# Changing a nanobody against a Myroides DKNYY family protein

The target is a DKNYY family protein from Myroides, possibly just one domain of it.

Target sequence: MIIDINQHKISIGSKYDIYVDREKKYFGDQKIFRLFAEIHLSSEETKQQVFMVKKKFFFIYPTYVLTDARGREAKLEMKSYWKTHYQCTYNQKVYDIYPHRGRKCSVFENGKQVAWWDKASVSWFNGDNYQITANDDADQQFLIACCLAYDNYTYKSQDKGLFNYDIGNLIFQNRSFDKTWTPKQSI

The binder is a 122-residue nanobody with three binding loops, CDR1 to CDR3.

Starting sequence: QVQLQESGGGLVQPGGSLRLSCSASGSIFGFFYLGWYRQALGKQRELVANIRNSGRTVYIDSVKGRFTISRDNAKNMVYLQMNSLKPEDTAVYFCNADRFSQREPGRFEAYWGQGTQVTVSS

Predicted starting complex, target first:
Amino acid sequence: MIIDINQHKISIGSKYDIYVDREKKYFGDQKIFRLFAEIHLSSEETKQQVFMVKKKFFFIYPTYVLTDARGREAKLEMKSYWKTHYQCTYNQKVYDIYPHRGRKCSVFENGKQVAWWDKASVSWFNGDNYQITANDDADQQFLIACCLAYDNYTYKSQDKGLFNYDIGNLIFQNRSFDKTWTPKQSI
Amino acid sequence: QVQLQESGGGLVQPGGSLRLSCSASGSIFGFFYLGWYRQALGKQRELVANIRNSGRTVYIDSVKGRFTISRDNAKNMVYLQMNSLKPEDTAVYFCNADRFSQREPGRFEAYWGQGTQVTVSS
């Protein structure tokens, strides 16, 4: 399946229009407080919130916590000093996220690739766009929430600071992008 | 490279049926999405139905149970069967085909037909 996340930056926060296989299925609202940001992901059909993404501080570094409609929490953690690996446990599954060159990330569920995403600008947006290519049986709500959390994680100024993750990606890559991977389809 | 041509549009009474056809000038086998969009006067173009190369289909809520999309890869044809037509279905209907670019992973090459008019009027 293909998921398109279209970000529209407004005067305060962001709005997201989110399409699954060309159908608008979700929308998102970013709420900004002085020191905190929350992203509320909602179903277009039911208008109910399906995930919330919150920035929290644990010790020295900020961490993003994803909370689903049932109150289950997942913590997106940086596993590599050079930001070459992120990990999240959700619904008894371990998800690994590997950044690659060219603004790509691959996503693994319990060691098997289930998705990848790419950040791109499109001519009809004045904001960022993500496209997620995923297995049809992948958890689409979690993948969307995870992608939004990742974008906010990497958008924060640390990627432009003294610790340049591009040096790590040039010298050491935790995992190479698999150009041959294709999503598993189901009817 | 691939040209799409719609046919089967026309004038029909409410409750009537039409079958739209889309002929491709080349193979549709490699296309990930084949679909129908519509544009009513003074409105933006909207998705009506989409079918993937796997056969999985998506319909907008206003047409579910009334419209059926299908594809015939051997004949390079896409169809939209429209039953129980309503005046709000009046629009120009466009055939669309999307293929993954071989050069840019995750990007689509999009192809559009010229459109066919469907008018539902008593």
């Amino acid at each position: 399946m293909i998921i398109d996340i279209n970000q529209h930056k407004i005067s305060i926060g962001s709005k997201y229009d989110i399409y699954v296989d060309r159908e608008k299925k979700y929308f998102g609202d970013q709420k900004i407080f002085r020191l905190f940001a929350e992203i509320h992901l909602s179903s277009e059909e039911t208008k109910q919130q399906v995930f919330m993404v919150k920035k929290k501080f644990f010790f020295i570094y900020p961490t993003y916590v994803l909370t689903d409609a049932r109150g289950r929490e997942a913590k997106l953690e940086m596993k590599s000093y050079w930001k070459t690996h992120y990990q999240c446990t959700y619904n008894q599954k371990v998800y690994d996220i590997y950044p690659h060159r060219g603004r790509k990330c691959s996503v693994f569920e319990n060691g098997k690739q289930v998705a990848w995403w790419d950040k791109a600008s499109v001519s009809w947006f004045n904001g960022d766009n993500y496209q997620i290519t995923a297995n049809d049986d992948a958890d689409q709500q979690f993948l969307i929430a995870c992608c939004l959390a990742y974008d906010n994680y990497t958008y924060k100024s640390q990627d432009k600071g003294l610790f340049n993750y591009d040096i790590g990606n040039l010298i050491f890559q935790n995992r190479s992008f698999d150009k041959t991977w294709t999503p598993k389809q189901s009817i | 490279q691939v040209q799409l041509q719609e046919s089967g549009g026309g004038l029909v009474q409410p409750g009537g049926s039409l079958r739209l056809s889309c002929s491709a000038s080349g193979s549709i086998f490699g296309f990930f999405y084949l679909g129908w969009y519509r544009q009513a006067l003074g409105k933006q173009r909207e998705l009506v139905a989409n079918i993937r190369n796997s056969g999985r289909t998506v319909y907008i809520d206003s047409v579910k149970g009334r419209f059926t999309i299908s594809r015939d890869n051997a004949k390079n044809m896409v169809y939209l069967q429209m039953n129980s037509l309503k005046p709000e279905d009046t629009a120009v209907y466009f055939c669309n085909a999307d293929r993954f670019s071989q050069r840019e992973p995750g990007r689509f090459e999009a192809y559009w037909g010229q459109g066919t008019q469907v008018t539902v009027s008593s």

The site combines target strand residues, including Ile2, Glu23, Trp116 and Gln131, with loop residues, including Asp21, Arg22, Asp136 and Gln185. Numbering is sequential along each chain, without an antibody scheme. All structures and outcomes here are a model's predictions, plausible but untested by experiment.

Each trial changes the nanobody and compares it with the reference, the best design so far.

## Val58 to Ile, Phe100 to Leu

What comes of exchanging hydrophobic side chains in CDR2 and CDR3? Predicted affinity decreases sharply. Ile58 keeps valine's contact with target Glu23 and adds Asp21, but Leu100 loses phenylalanine's contact with target Ile2. That lost hydrophobic packing may be the cost, although neither change is tested alone.

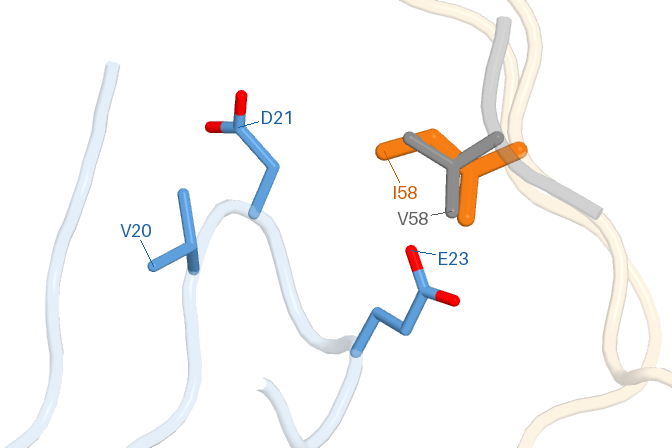
Val58 to Ile near target Val20, Asp21 and Glu23, with the old side chain gray, the new orange and target residues blue. In every panel, a dashed line is a polar contact in that particular model; some don't hold up in repeat predictions, and the text doesn't count them.

## Arg52 to Asn, Asn53 to His, Asp98 to Trp, Pro105 to Phe

Suppose two charges go and aromatic rings arrive? This is expected to hurt badly, and the model cannot place the nanobody reliably. In the reference, Arg52 forms salt bridges with target Asp21 and Asp136, Asp98 pairs with target Arg22, and Asn53 hydrogen-bonds to target Gln185. Neutral replacements cannot supply those charge pairs.

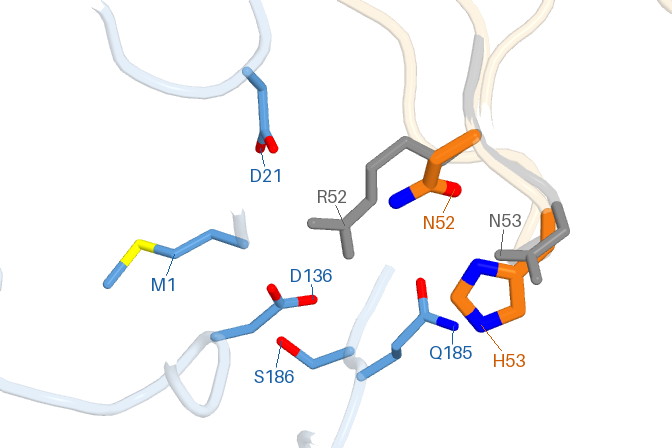
Arg52 to Asn and Asn53 to His, overlaid on the reference pose near target Asp21, Asp136 and Gln185.

## Asn50 to Gln, Arg52 to Lys, Arg107 to Lys, Phe108 to Val

What if each residue keeps its chemical class? By the model, the nanobody is far less likely to bind, and its position is uncertain. The reference's Asn50 hydrogen-bonds to the backbone of target Asp21, Phe108 rests on target Ile2, and Arg107 is peripheral. Preserving charge and polarity may not preserve reach and shape.

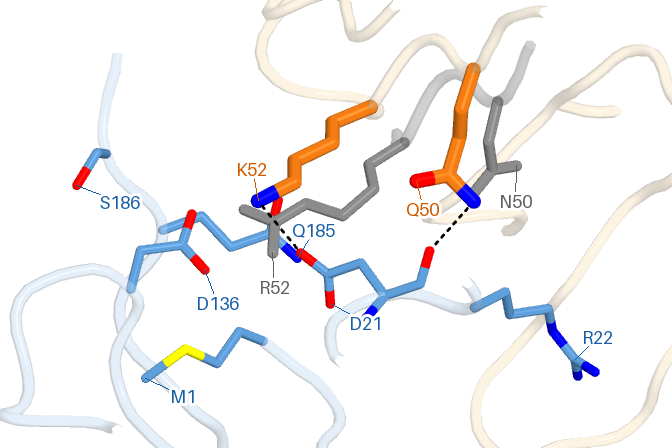
Arg52 to Lys and Asn50 to Gln near target Asp21, Arg22 and Asp136.

## Tyr33 to Arg, Ser54 to Arg, Asp98 to Ser

How does a more positive surface fare? Predicted affinity falls steeply, leaving no dependable pose. Tyr33, in CDR1, normally lies against target Ile2, Asp21 and Arg22, while Ser54 hydrogen-bonds to target Gln185. Putting a positive charge near that arginine while removing its partner, Asp98, is plausibly unfavorable.

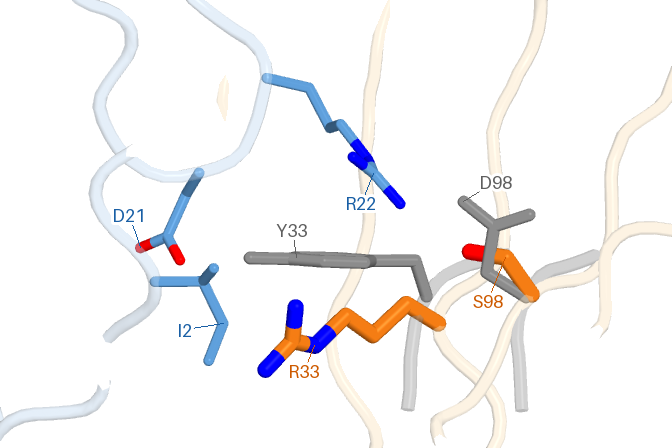
Tyr33 to Arg and Asp98 to Ser, overlaid on the reference pose near target Ile2, Asp21 and Arg22.

## Tyr33 to Asp, Gly106 to Asp

And a more negative surface? The pair is expected to hurt severely, with no settled placement. Aspartate lacks Tyr33's broad ring and could repel target Asp21. Gly106 only grazes target Trp116 and Gln131, though replacing it might restrict CDR3's backbone.

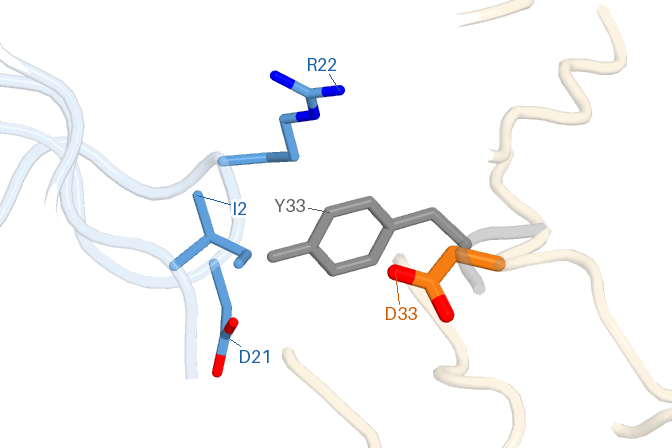
Tyr33 to Asp, overlaid on the reference pose near target Ile2, Asp21 and Arg22.

## Tyr33 to Phe, Ser54 to Asn, Asp98 to Glu

What happens with one hydroxyl fewer in CDR1 and longer side chains in the other loops? Predicted affinity increases, and all three changes enter the reference. Phe33 gives up the hydrogen bond to target Asp21 but retains its packing, suggesting that the ring matters more than the hydroxyl. Asn54 keeps target Gln185 and adds a hydrogen bond to the Ser186 backbone. Glu98 preserves the salt bridge to target Arg22, and the nanobody's Phe108 now also touches target Gln131.

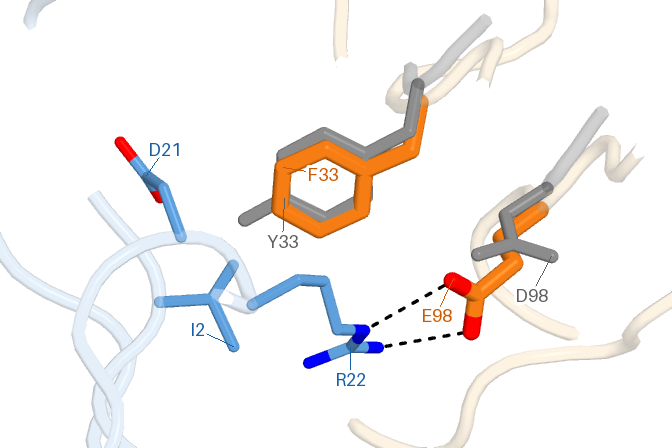
Tyr33 to Phe and Asp98 to Glu near target Ile2, Asp21 and Arg22.

## Phe32 to Trp, Arg52 to Gly, Tyr59 to Phe

Where do a larger CDR1 ring and a trimmed CDR2 lead? The model makes binding much less likely. Trp32 adds contact with target Pro183, and position 59 remains marginal, but Gly52 loses both salt bridges and the hydrogen bond to target Gln185. The pose shifts, and the hydrogen bonds from the nanobody's Asn50 and Asn53 disappear. Arg52 probably anchors this loop.

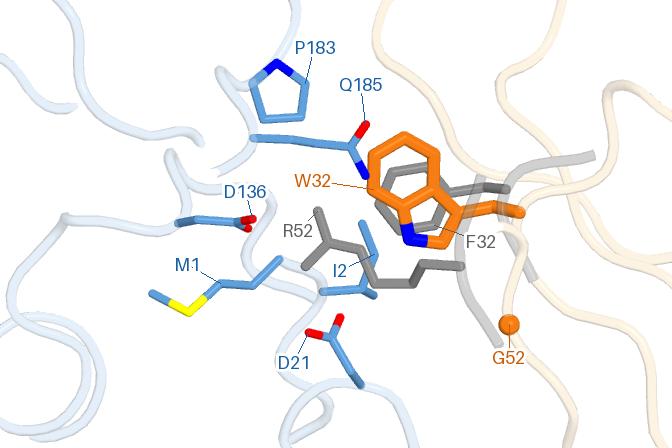
Phe32 to Trp and Arg52 to Gly near target Ile2, Asp21, Asp136 and Pro183.

## Arg52 to Lys, Tyr59 to Arg, Phe108 to Met

What about lysine at 52 in different company? This combination is expected to hurt. Lys52 keeps both salt bridges but misses target Gln185, perhaps because arginine's branched tip can serve more partners. Met108 loses the packing on target Ile2, and the nanobody's Arg56 loses its bridge to target Asp136. Arg59 only brushes target Glu23, as tyrosine does.

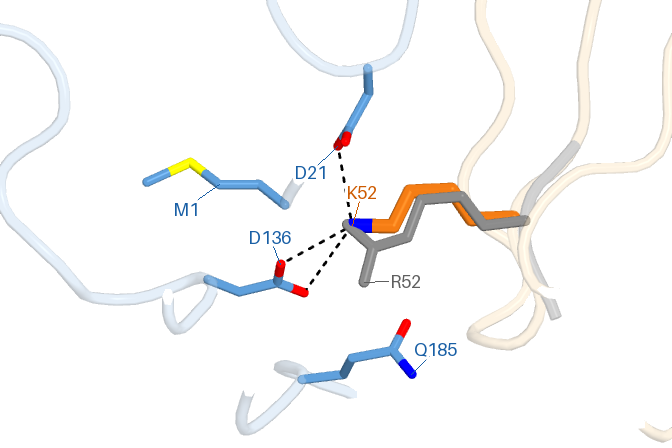
Arg52 to Lys near target Asp21, Asp136 and Gln185.

## Phe32 to Tyr, Phe33 to Trp, Asn54 to Arg, Phe108 to Ser

What follows when three side chains grow and one shrinks? Predicted affinity drops substantially. In a shifted pose, Tyr32 loses steady contact, Trp33 misses target Arg22, and Ser108 leaves target Ile2 and Gln131. Arg54 still touches target Gln185 but makes neither of asparagine's hydrogen bonds. No single loss can take the blame.

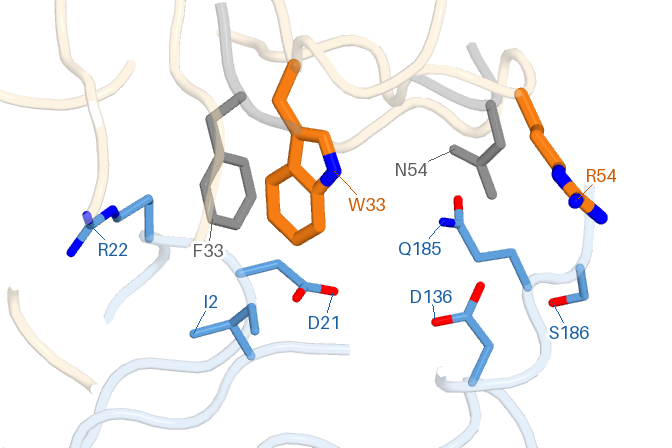
Phe33 to Trp and Asn54 to Arg near target Ile2, Arg22, Gln185 and Ser186.

## Asn50 to Gln, Arg52 to Gly, Asn54 to Phe, Arg107 to Thr

How does a less polar CDR2 fare, alongside threonine in CDR3? Binding becomes far less likely by the model, which finds no trustworthy arrangement. Glycine cannot pair with the target's aspartates, and phenylalanine's ring cannot replace Asn54's hydrogen bonds to target Gln185 and Ser186.

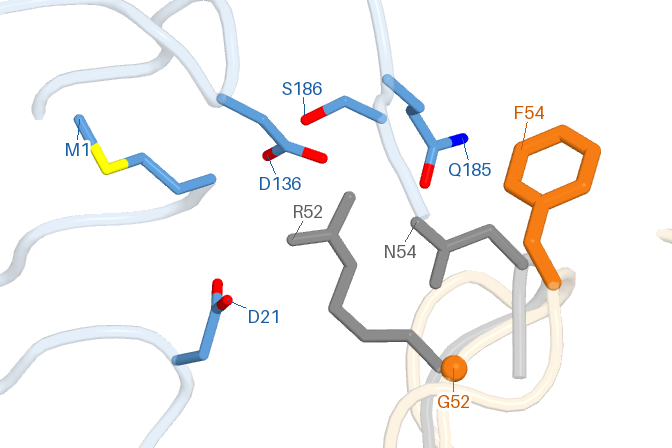
Asn54 to Phe and Arg52 to Gly, overlaid on the reference pose near target Asp21, Asp136 and Gln185.

## Phe32 to Tyr, Phe33 to Asn, Asn53 to Glu, Gly106 to Arg

What if all three loops gain polarity? A large decrease in affinity is predicted, and the pose is unresolved. Asn33 offers little hydrophobic surface to target Ile2, while Glu53 brings negative charge to a loop facing target aspartates. Either could contribute, as could a bulky arginine replacing Gly106.

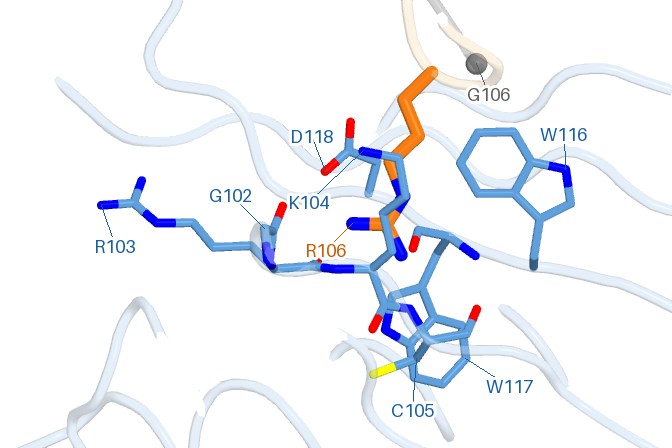
Gly106 to Arg, overlaid on the reference pose near target Lys104, Trp116 and Asp118.

## Glu104 to Asp, Phe108 to Asn

Within CDR3, what do a shorter acid and an amide in place of a ring do? They are expected to help, and both join the reference. Asn108 trades packing on target Ile2 and Gln131 for a hydrogen bond to Gln131. The pose shifts, bringing the nanobody's Phe100 against target Arg22 and Gln131. Neither acid at 104 makes steady contact here, so the contacts leave its role unexplained.

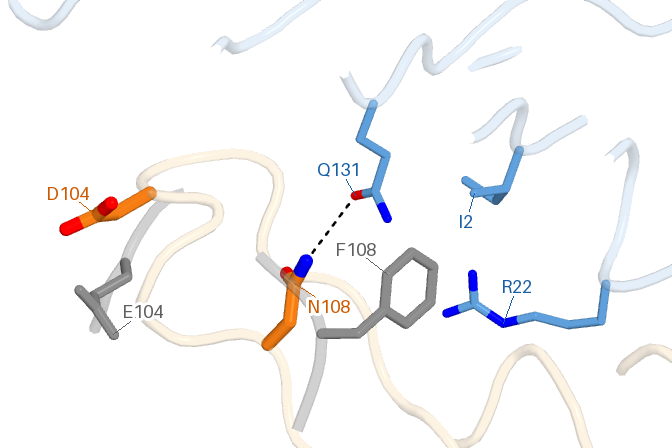
Phe108 to Asn and Glu104 to Asp, with target Ile2, Arg22 and Gln131.

## Phe32 to Asn, Phe33 to Lys

How about polar replacements for both CDR1 rings? Predicted affinity plunges, and no convincing pose emerges. Both reference rings lie against target Ile2, so their removal probably strips away its hydrophobic cover. Lys33 might also repel target Arg22.

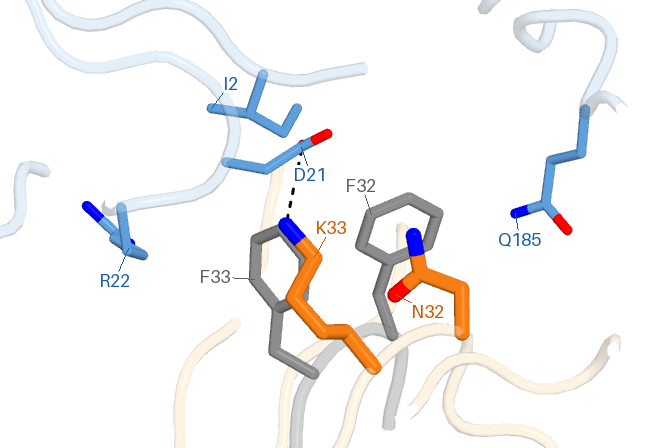
Phe33 to Lys and Phe32 to Asn near target Ile2, Asp21 and Arg22.

## Asn50 to Trp, Tyr59 to Leu

What results from a more hydrophobic CDR2? The changes are expected to hurt considerably. Trp50 keeps the hydrogen bond to the target's Asp21 backbone and adds packing on Asp21 and Arg22. However, the nanobody's framework Leu47 loses target Glu23, Leu59 loses tyrosine's faint contact there, and Asn54 stops packing against target Gln185. The large ring may disturb the surrounding fit.

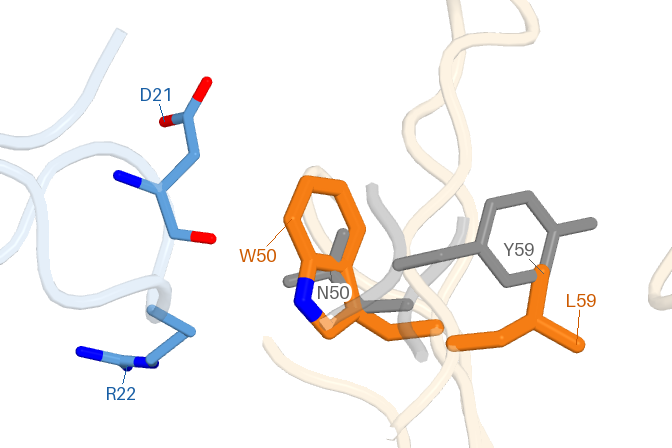
Asn50 to Trp and Tyr59 to Leu, with target Asp21 and Arg22.

## Tyr59 to His, Arg99 to Ser, Phe100 to Ile, Gln102 to Tyr

What do three CDR3 changes and a CDR2 histidine bring? The nanobody is more likely to bind, by the model, and the reference takes all four. Tyr102 keeps glutamine's contact with target Thr182, adds Pro183, and hydrogen-bonds through its own backbone to target Trp116. Ile100 retains target Ile2 but gives up Arg22 and Gln131. His59 stays marginal, and position 99 still makes no steady contact. Tyrosine's broader packing is a plausible, but not isolated, source of the gain.

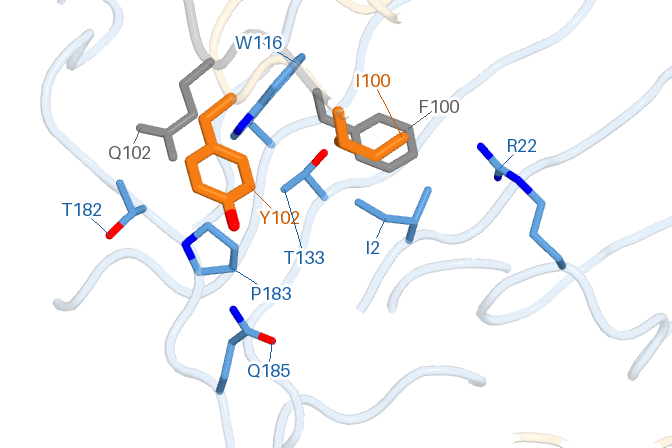
Gln102 to Tyr and Phe100 to Ile near target Ile2, Trp116, Thr182 and Pro183.

## What this target wants from a binder

This last reference is the best design overall, with a confidently modelled interface and predicted affinity far above the start.

Final sequence: QVQLQESGGGLVQPGGSLRLSCSASGSIFGFFFLGWYRQALGKQRELVANIRNNGRTVHIDSVKGRFTISRDNAKNMVYLQMNSLKPEDTAVYFCNAESISYRDPGRNEAYWGQGTQVTVSS

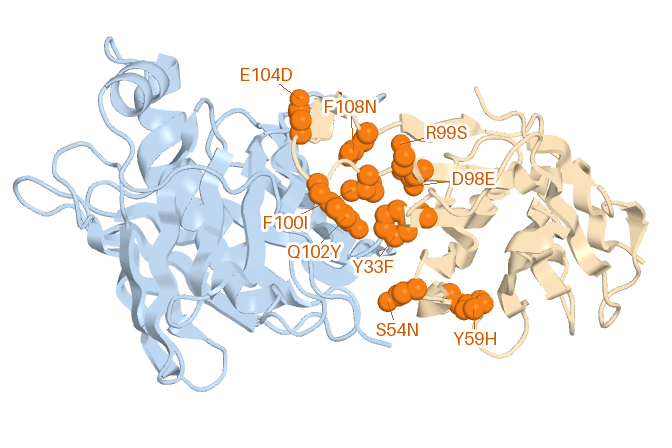
The final complex, target pale blue and nanobody pale orange, with side chains that differ from the start as orange spheres.

The predictions favor hydrophobic cover for target Ile2, supplied by the nanobody's Phe32, Phe33 and Ile100. They favor complementary charges beside it: Arg52 for target Asp21 and Asp136, and an acid at 98 for target Arg22. Asparagines at 50, 53 and 54 provide compact hydrogen-bonding groups for target Asp21, Gln185 and Ser186.

In the favored CDR3, Tyr102 lies against target Thr182 and Pro183, Arg103 against Phe177 and Lys179, and Pro105 against Trp116, while Asn108 hydrogen-bonds to target Gln131.

The predictions argue against replacing Arg52, putting charged or small polar residues at 33, enlarging 50, or placing arginine or phenylalanine at 54. Because every trial combines changes, these preferences are inferences from patterns across the trials.